Target: DUF3293 domain-containing protein, from Verrucomicrobiota (possibly one domain of it), numbered from the first residue shown: MDDAELKLFASTVFLGEPLPANWPASFVIINAWETTGETWPLERNQAADEALRQALERVGLRHHRVTGASPDLVHQEPSWAVDMSKESADELADHFLQVAFFAVEQGTLFVVPTGLPEAAVPLGPWSDRLR
Binder: the starting nanobody, the first baseline, numbered straight along the chain: QVQLVESGGGLVQAGGSLRLACIASGRDFSKYTMAWFRQAPGKEREFVAAISSWKDLTYYGESVKGRFTISRDNAKNTVYLQMNRLKPEDTAVYFCAAGDPVVIDLDDPDEYDFWGQGTQVTVSS

The predicted pose of the binder on its target:
Amino acid sequence: MDDAELKLFASTVFLGEPLPANWPASFVIINAWETTGETWPLERNQAADEALRQALERVGLRHHRVTGASPDLVHQEPSWAVDMSKESADELADHFLQVAFFAVEQGTLFVVPTGLPEAAVPLGPWSDRLR
Amino acid sequence: QVQLVESGGGLVQAGGSLRLACIASGRDFSKYTMAWFRQAPGKEREFVAAISSWKDLTYYGESVKGRFTISRDNAKNTVYLQMNRLKPEDTAVYFCAAGDPVVIDLDDPDEYDFWGQGTQVTVSS
């Protein structure tokens, strides 16, 4: 993951309904929206998002809608908060061709390069990214 | 180069069973979505089953759901199709296919980059 890609992920804010009160302290945020550097038609993005949701449902992983967005809120990508470890999430992100995903661990947000989960970069408090 | 080679086809009576195998070579397909399609004479290619690379999730066409089972053995770079309670309408050439790790429209042949030559399955009444 190059520096330009890292800056995009490092600036992300998150939209949506609050996570449930009993949500785990460690979780990931993954999407299936167009891979970094590409633009897909809306219906393709929606189909990929639904494929991800169905995959999560099939294996019984707890998930909750969250939308990643640019700080000006213009660019938005529907995503899923998922009750899984970043090591397990790495395979899922790779499957959906994502160059990185997010992890939250004890209130700290990380960007996690796909293929190198040990190289996760802290981005500060998760609560500071909620809008 | 990449090759997919099907085997296990043949003639079977209605109600019988067959197991197809697709052996991949030239590349490790453990990260690929694998699928079976079939084509009867004069018909378009029909989706039969797929197995995703992530968690081996399985998907089936409506006409085979409950009768056919797709599985894979990544150590052997092989995907299988167990066909039970075969019917004359299952008669077709069965093709193995492989696509990118994410295959969004599983029943669309254009989502698959690699194809085998096919194996004939004939179900007599």

Everything here about structure or binding is a computational prediction; none of it was measured in an assay.

## Trial 1: positions 54 and 101

Q: Is the variant with tyrosine in place of Trp54 and threonine in place of Pro101 a stronger binder?

A: No, it is predicted to be a far weaker binder, and the baseline stays. In the baseline, the binder's Trp54, in CDR2, lies against the target's Ala55, Val59, Leu61, Glu91, Leu92 and His95. Pro101, in CDR3, touches His95 and hydrogen-bonds to it through its backbone. The variant has no reliable modelled pose, so its new contacts are unknown. Tyrosine's smaller ring system may cover less of this largely greasy patch, but the two substitutions can't be separated.

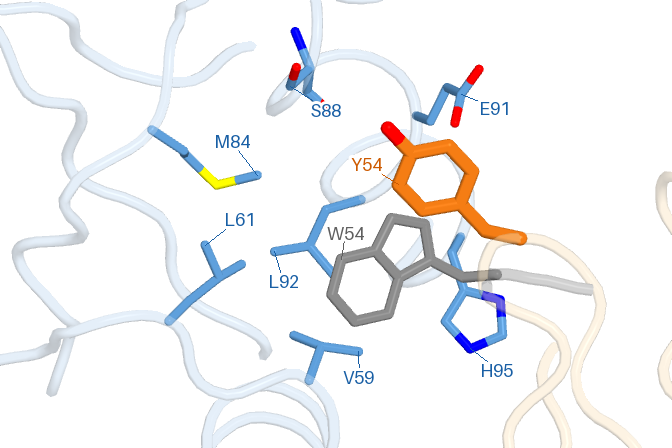
Tyrosine (orange) in place of the binder's Trp54 (gray), laid onto the earlier pose, with target residues including Val59, Leu61, Leu92 and His95 in blue. Throughout, dashed lines are the polar contacts of just the one model drawn; the text follows the consensus of the predictions, so the two can differ.

## Trial 2: positions 28, 56, 100 and 103

Q: Rate this set as positive, negative, or null for affinity: threonine in place of Asp28, glycine in place of Asp56, serine in place of Asp100 and serine in place of Val103.

A: Negative, most likely, and by a large margin; the baseline stays. Asp28 is in CDR1, Asp56 in CDR2, and Asp100 and Val103 in CDR3. None of the four holds a steady contact with the target beforehand, and the variant's pose is too uncertain to read. The contacts therefore don't explain the drop, or show which substitution matters.

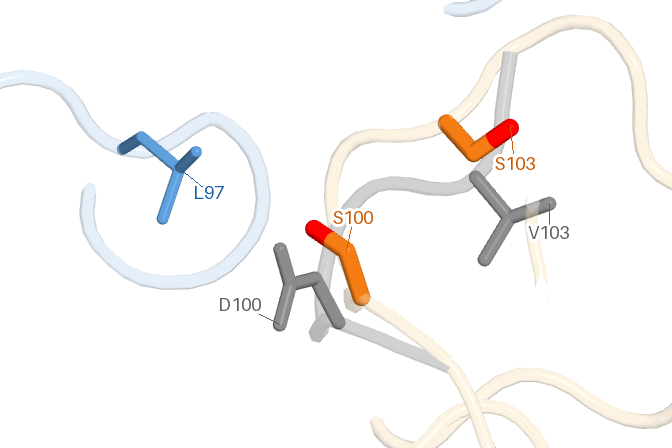
Serines in place of the binder's Asp100 and Val103, laid onto the earlier pose, near the target's Leu97.

## Trial 3: positions 54, 58, 101 and 102

Q: Will phenylalanine in place of Trp54, glutamate in place of Thr58, threonine in place of Pro101 and leucine in place of Val102 together let the binder engage the target more strongly?

A: No, far less strongly, by prediction, and the baseline stays. Besides the Trp54 and Pro101 contacts, this set alters Thr58 in CDR2, whose backbone hydrogen-bonds to the target's Arg58, and Val102 in CDR3, which rests on Phe96 and Leu97. No dependable pose emerges. Phenylalanine is smaller than tryptophan, which may cost contact, but the blame can't be assigned among four changes.

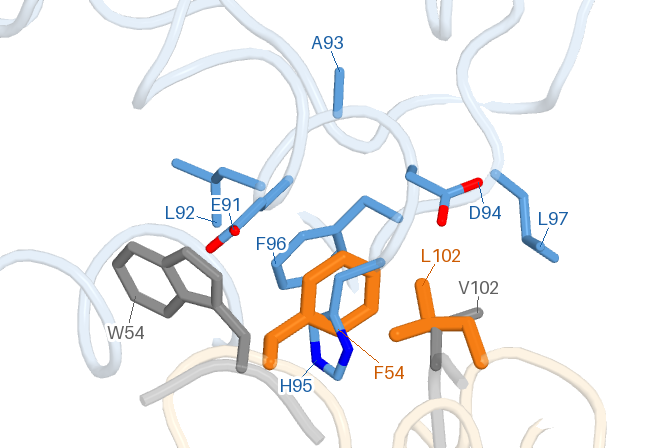
Phenylalanine in place of the binder's Trp54 and leucine in place of Val102, laid onto the earlier pose, with the target's Glu91, Leu92, His95, Phe96 and Leu97 among those drawn.

## Trial 4: position 59

Q: What verdict would you give asparagine in place of Tyr59 for binding the target?

A: Unfavourable; predicted binding goes down, and the baseline stays. Tyr59, near the end of CDR2, only grazes the target's Arg58. Asparagine is smaller and has no ring, yet so slight a contact hardly accounts for the loss, and the variant's own pose is unclear.

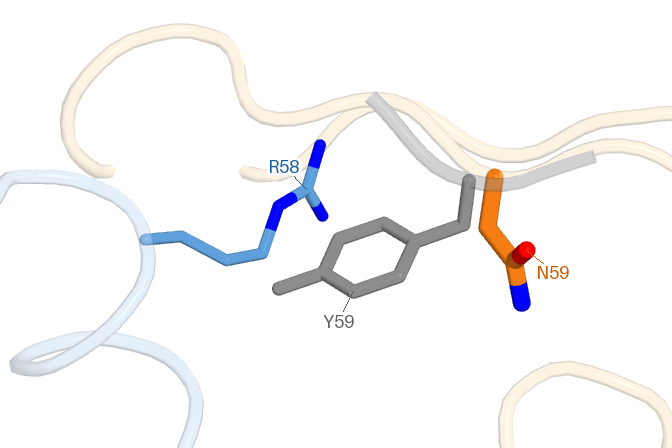
Asparagine in place of the binder's Tyr59, near the target's Arg58.

## Trial 5: position 59

Q: Up, down, or flat: binding after histidine in place of Tyr59?

A: Down, and steeply, in the prediction; the baseline stays. Histidine keeps an aromatic ring, but a smaller and more polar one. Aromaticity alone therefore seems insufficient at this position. The baseline's light touch on the target's Arg58 still doesn't explain a fall this large, and the new contacts can't be resolved.

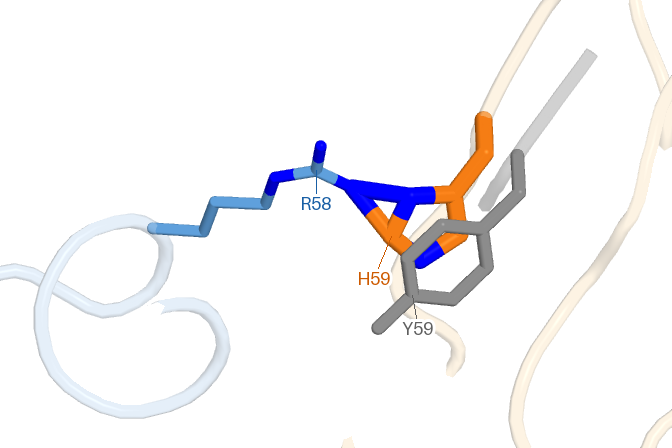
Histidine in place of the binder's Tyr59, near the target's Arg58.

## Trial 6: positions 33, 53, 57 and 101

Q: Is the variant with methionine in place of Thr33, valine in place of Ser53, arginine in place of Leu57 and alanine in place of Pro101 a stronger binder?

A: No, it is expected to be a much weaker binder, and the baseline stays. Thr33, in CDR1, makes slight contact with the target's His95, while Ser53, in CDR2, hydrogen-bonds to it. Leu57 lies on Ala55, Arg58 and Val59. Arginine there would bring positive charge beside the target's own Arg58, a plausible source of repulsion. With four changes and no trustworthy pose, that remains a guess.

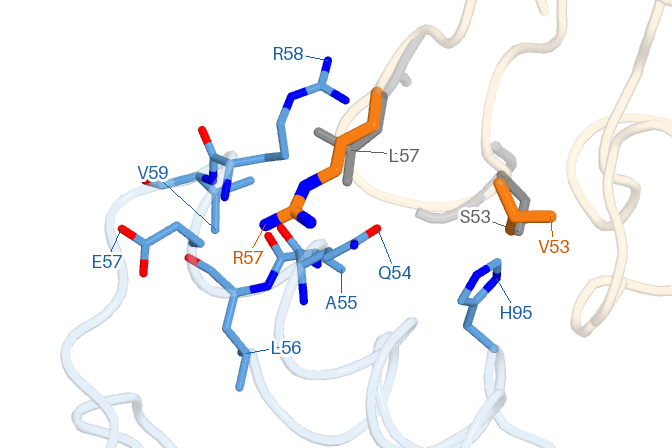
Arginine in place of the binder's Leu57 and valine in place of Ser53, laid onto the earlier pose, with the target's Ala55, Arg58, Val59 and His95 among those drawn.

## Trial 7: positions 52, 53, 59 and 102

Q: Rate this set as positive, negative, or null for affinity: alanine in place of Ser52, phenylalanine in place of Ser53, histidine in place of Tyr59 and leucine in place of Val102.

A: Negative, most likely, and strongly so; the baseline stays. Ser52 makes only a light contact with the target's His95, whereas Ser53 hydrogen-bonds to it. Phenylalanine's side chain can't form such a bond, which may contribute. Histidine at position 59 also falls far short on its own, so leucine at 102 can't be judged from this set.

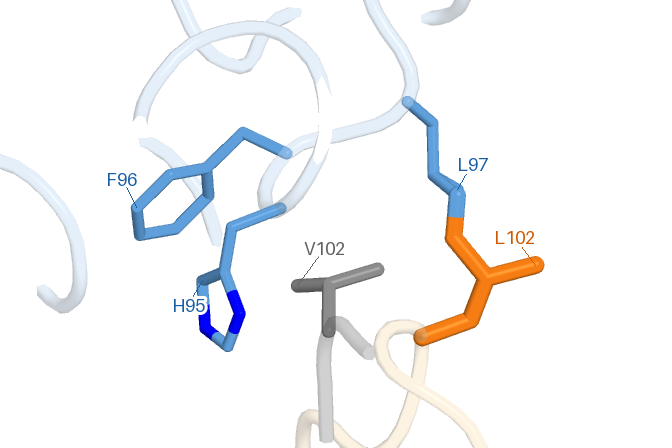
Leucine in place of the binder's Val102, near the target's His95, Phe96 and Leu97.

## Trial 8: position 54

Q: Will serine in place of Trp54 let the binder engage the target more strongly?

A: No, far less strongly, according to the model, and the baseline stays. This substitution stands alone, so the loss belongs to position 54. Tryptophan spans six target residues, from Ala55 to His95; serine is small and polar, and probably leaves most of that surface uncovered. The variant's actual pose stays unresolved.

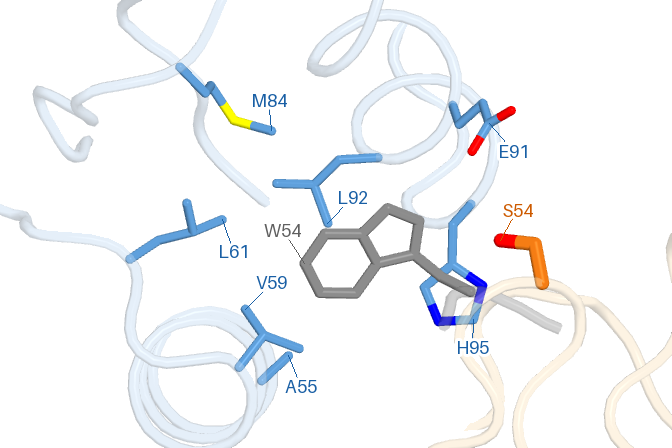
Serine in place of the binder's Trp54, laid onto the earlier pose, with the target's Ala55, Val59, Leu61, Leu92 and His95 among those drawn.

## Trial 9: position 59

Q: What verdict would you give glutamine in place of Tyr59 for binding the target?

A: Unfavourable; predicted binding goes down sharply, and the baseline stays. Glutamine, like asparagine and histidine, is smaller than tyrosine and more polar. Position 59 seems to need something tyrosine provides, but its faint contact with the target's Arg58 doesn't reveal what.

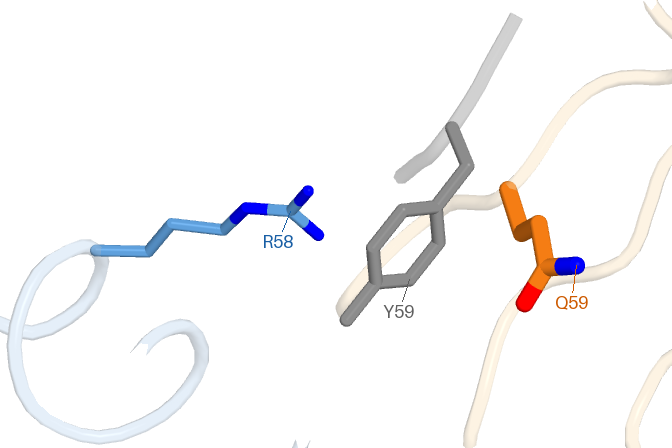
Glutamine in place of the binder's Tyr59, near the target's Arg58.

## Trial 10: position 105

Q: Up, down, or flat: binding after glutamine in place of Asp105?

A: Up, by prediction, and glutamine is carried forward into the new baseline. Asp105, in CDR3, has no steady contact with the target; Gln105 just reaches Ala47. Elsewhere, the binder's Pro101 now also meets Leu97. Losing a negative charge beside a nonpolar residue may help, though these small contact changes don't prove it.

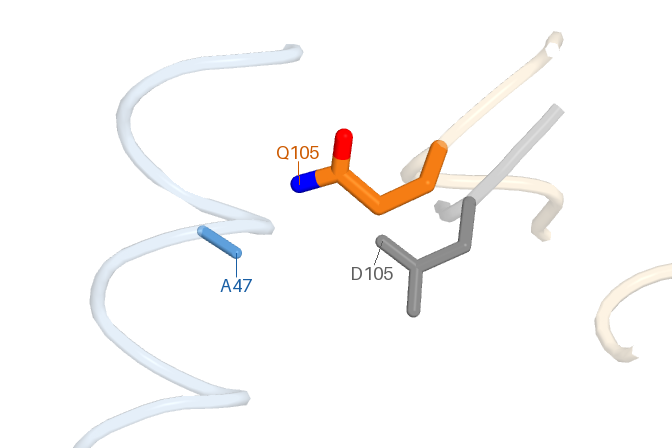
Glutamine in place of the binder's Asp105, near the target's Ala47.

## Trial 11: positions 57 and 58

Q: Is the variant with methionine in place of Leu57 and arginine in place of Thr58 a stronger binder?

A: No, it is predicted to be a far weaker binder, and the baseline stays. Leu57 lies on the target's Ala55 and Arg58, and the backbone of Thr58 hydrogen-bonds to that same Arg58. A binder arginine here places like charges together, which probably hurts. Methionine's share is unknown, as is the variant's pose.

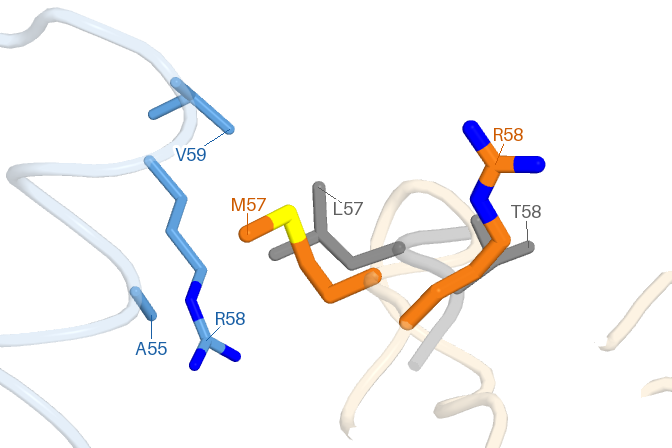
Methionine in place of the binder's Leu57 and arginine in place of Thr58, near the target's Ala55, Arg58 and Val59.

## Trial 12: position 102

Q: Rate leucine in place of Val102 as positive, negative, or null for affinity.

A: Positive, most likely, and leucine joins the baseline. Both side chains rest on the target's Phe96 and Leu97, so the contact partners don't change. Leucine is slightly larger, and may fill this greasy surface better.

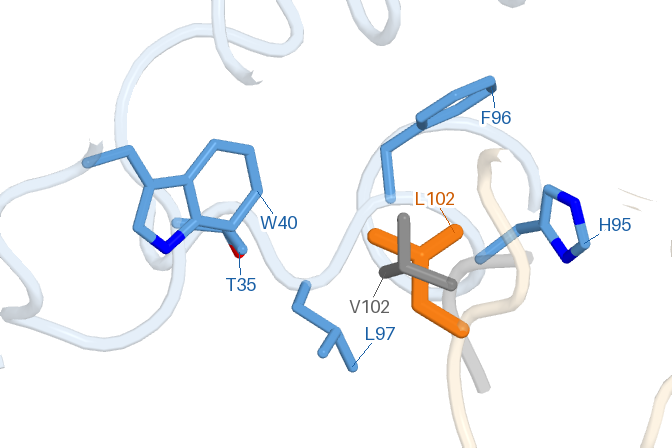
Leucine in place of the binder's Val102, with the target's Trp40, His95, Phe96 and Leu97 among those drawn.

## Trial 13: positions 52 and 58

Q: Will valine in place of Ser52 and aspartate in place of Thr58 let the binder engage the target more strongly?

A: Yes, more strongly, in the prediction, and both substitutions are carried forward. Position 58 keeps its backbone hydrogen bond to the target's Arg58, and Asp58 adds a salt bridge to it. Val52 still only skims His95. The opposite charges offer the clearer explanation, but the pair was not split.

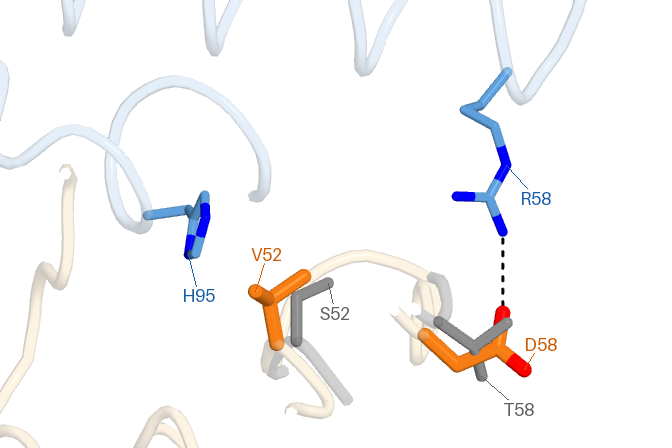
Aspartate in place of the binder's Thr58 and valine in place of Ser52, near the target's Arg58 and His95.

## Trial 14: position 104

Q: What verdict would you give tyrosine in place of Ile104 for binding the target?

A: Unfavourable; predicted binding goes down, and the baseline stays. Ile104, in CDR3, nestles against the target's Trp40, Arg44, Ala47 and Ala48. Tyr104 gains a hydrogen bond to Arg44 but keeps only Arg44 and Ala47 as packing partners. Nearby, Leu102 loses Phe96 and Leu97, and the binder's Glu111 loses its salt bridge with Arg44, while Val103 gains Phe96. The bulkier, more polar tyrosine probably disturbs its neighbours.

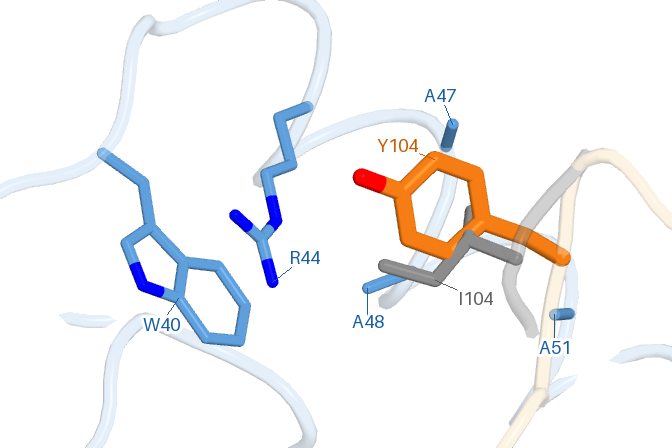
Tyrosine in place of the binder's Ile104, with the target's Trp40, Arg44, Ala47 and Ala48 among those drawn.

## Trial 15: position 55

Q: Up, down, or flat: binding after glutamine in place of Lys55?

A: Down, and by a wide margin, the model suggests; the baseline stays. Lys55, in CDR2, lies along the target's Val59. Glutamine is shorter and uncharged, so it may cover Val59 less well, though that single contact seems a thin explanation for so large a loss. No clear pose is available.

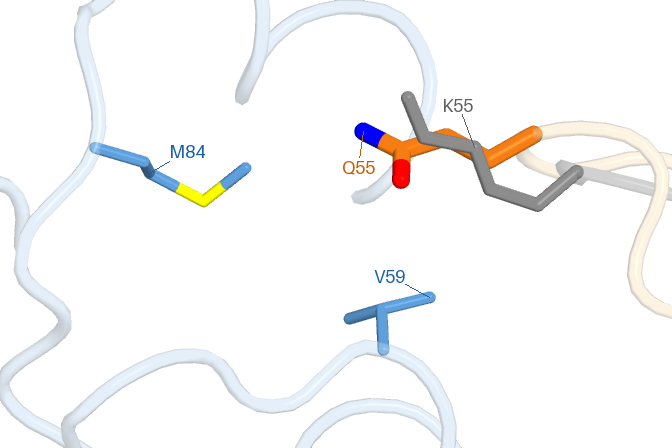
Glutamine in place of the binder's Lys55, near the target's Val59 and Met84.

## Trial 16: positions 52, 53, 56 and 100

Q: Is the variant with isoleucine in place of Val52, arginine in place of Ser53, glycine in place of Asp56 and leucine in place of Asp100 a stronger binder?

A: Yes, stronger, by prediction, and all four substitutions enter the baseline. Ser53's hydrogen bond to the target's His95 gives way to Arg53, which forms a salt bridge with Asp94, hydrogen-bonds to that residue's backbone and lies against both residues. Ile52 now sits firmly on His95, which Leu102 also reaches. Gly56 and Leu100 have no steady target contact. The new charge pairing is a likely contributor, but the set doesn't isolate it.

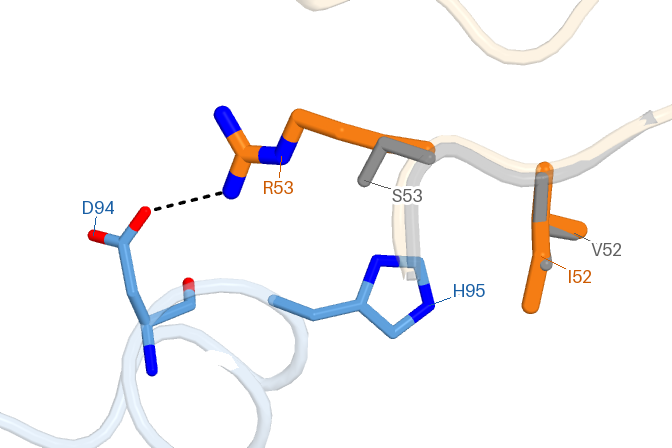
Arginine in place of the binder's Ser53 and isoleucine in place of Val52, near the target's Asp94 and His95.

## Trial 17: position 105

Q: Rate glycine in place of Gln105 as positive, negative, or null for affinity.

A: Null, most likely, so the baseline stays and keeps glutamine. Glycine gives up the faint touch on the target's Ala47 at no predicted cost. That contact probably adds little, which fits the idea that removing aspartate's charge mattered more in trial 10.

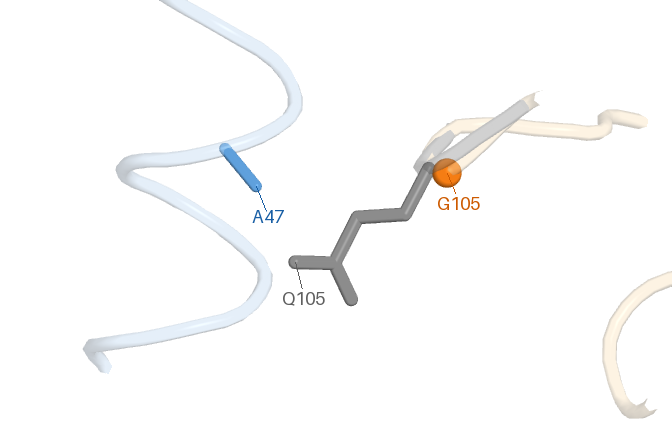
Glycine in place of the binder's Gln105, near the target's Ala47.

## The final design

Q: Which design is the overall best?

A: The baseline set in trial 16, predicted to bind far better than the starting nanobody: QVQLVESGGGLVQAGGSLRLACIASGRDFSKYTMAWFRQAPGKEREFVAAIIRWKGLDYYGESVKGRFTISRDNAKNTVYLQMNRLKPEDTAVYFCAAGLPLVIQLDDPDEYDFWGQGTQVTVSS

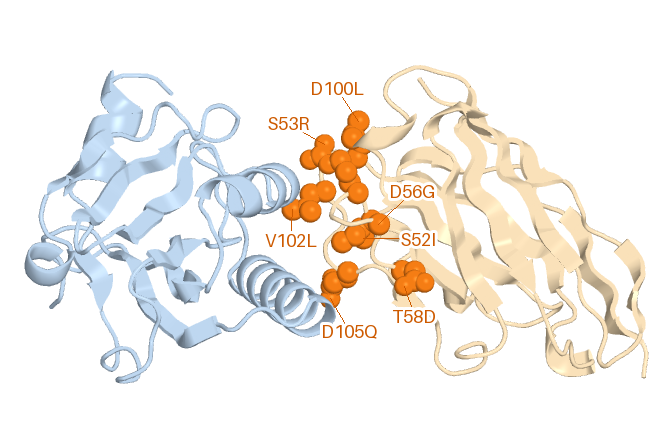
The whole final complex, with the target in pale blue, the binder in pale orange and the side chains that differ from the start as orange spheres.

## What this target wants from a binder

Q: Which positions carry the interface, and what does each need?

A: The predictions favor a large aromatic at position 54: tryptophan covers a broad, mostly greasy patch, and serine alone is enough to lose it. Position 102 favors leucine against Phe96 and Leu97, and position 104 favors isoleucine over tyrosine beside Trp40, Arg44, Ala47 and Ala48. Lysine at 55 and tyrosine at 59 are best kept, though their contacts don't fully show why.

Charge should oppose the target's. Aspartate at 58 pairs with Arg58, and arginine at 53 pairs with Asp94, but both arrived alongside other substitutions. Glutamate at 58 fared badly within a set of four, so negative charge there is no guarantee.

Q: What is best avoided?

A: The predictions disfavor small or polar replacements for Trp54, and all three smaller, more polar replacements tried for Tyr59. Arginine near the target's Arg58 looks risky, at 57 or 58, though it was never tested alone. Aspartate at 105 is worth replacing; glutamine and glycine serve about equally. Changes to Pro101 appear only in losing sets, so keeping it is cautious rather than proven.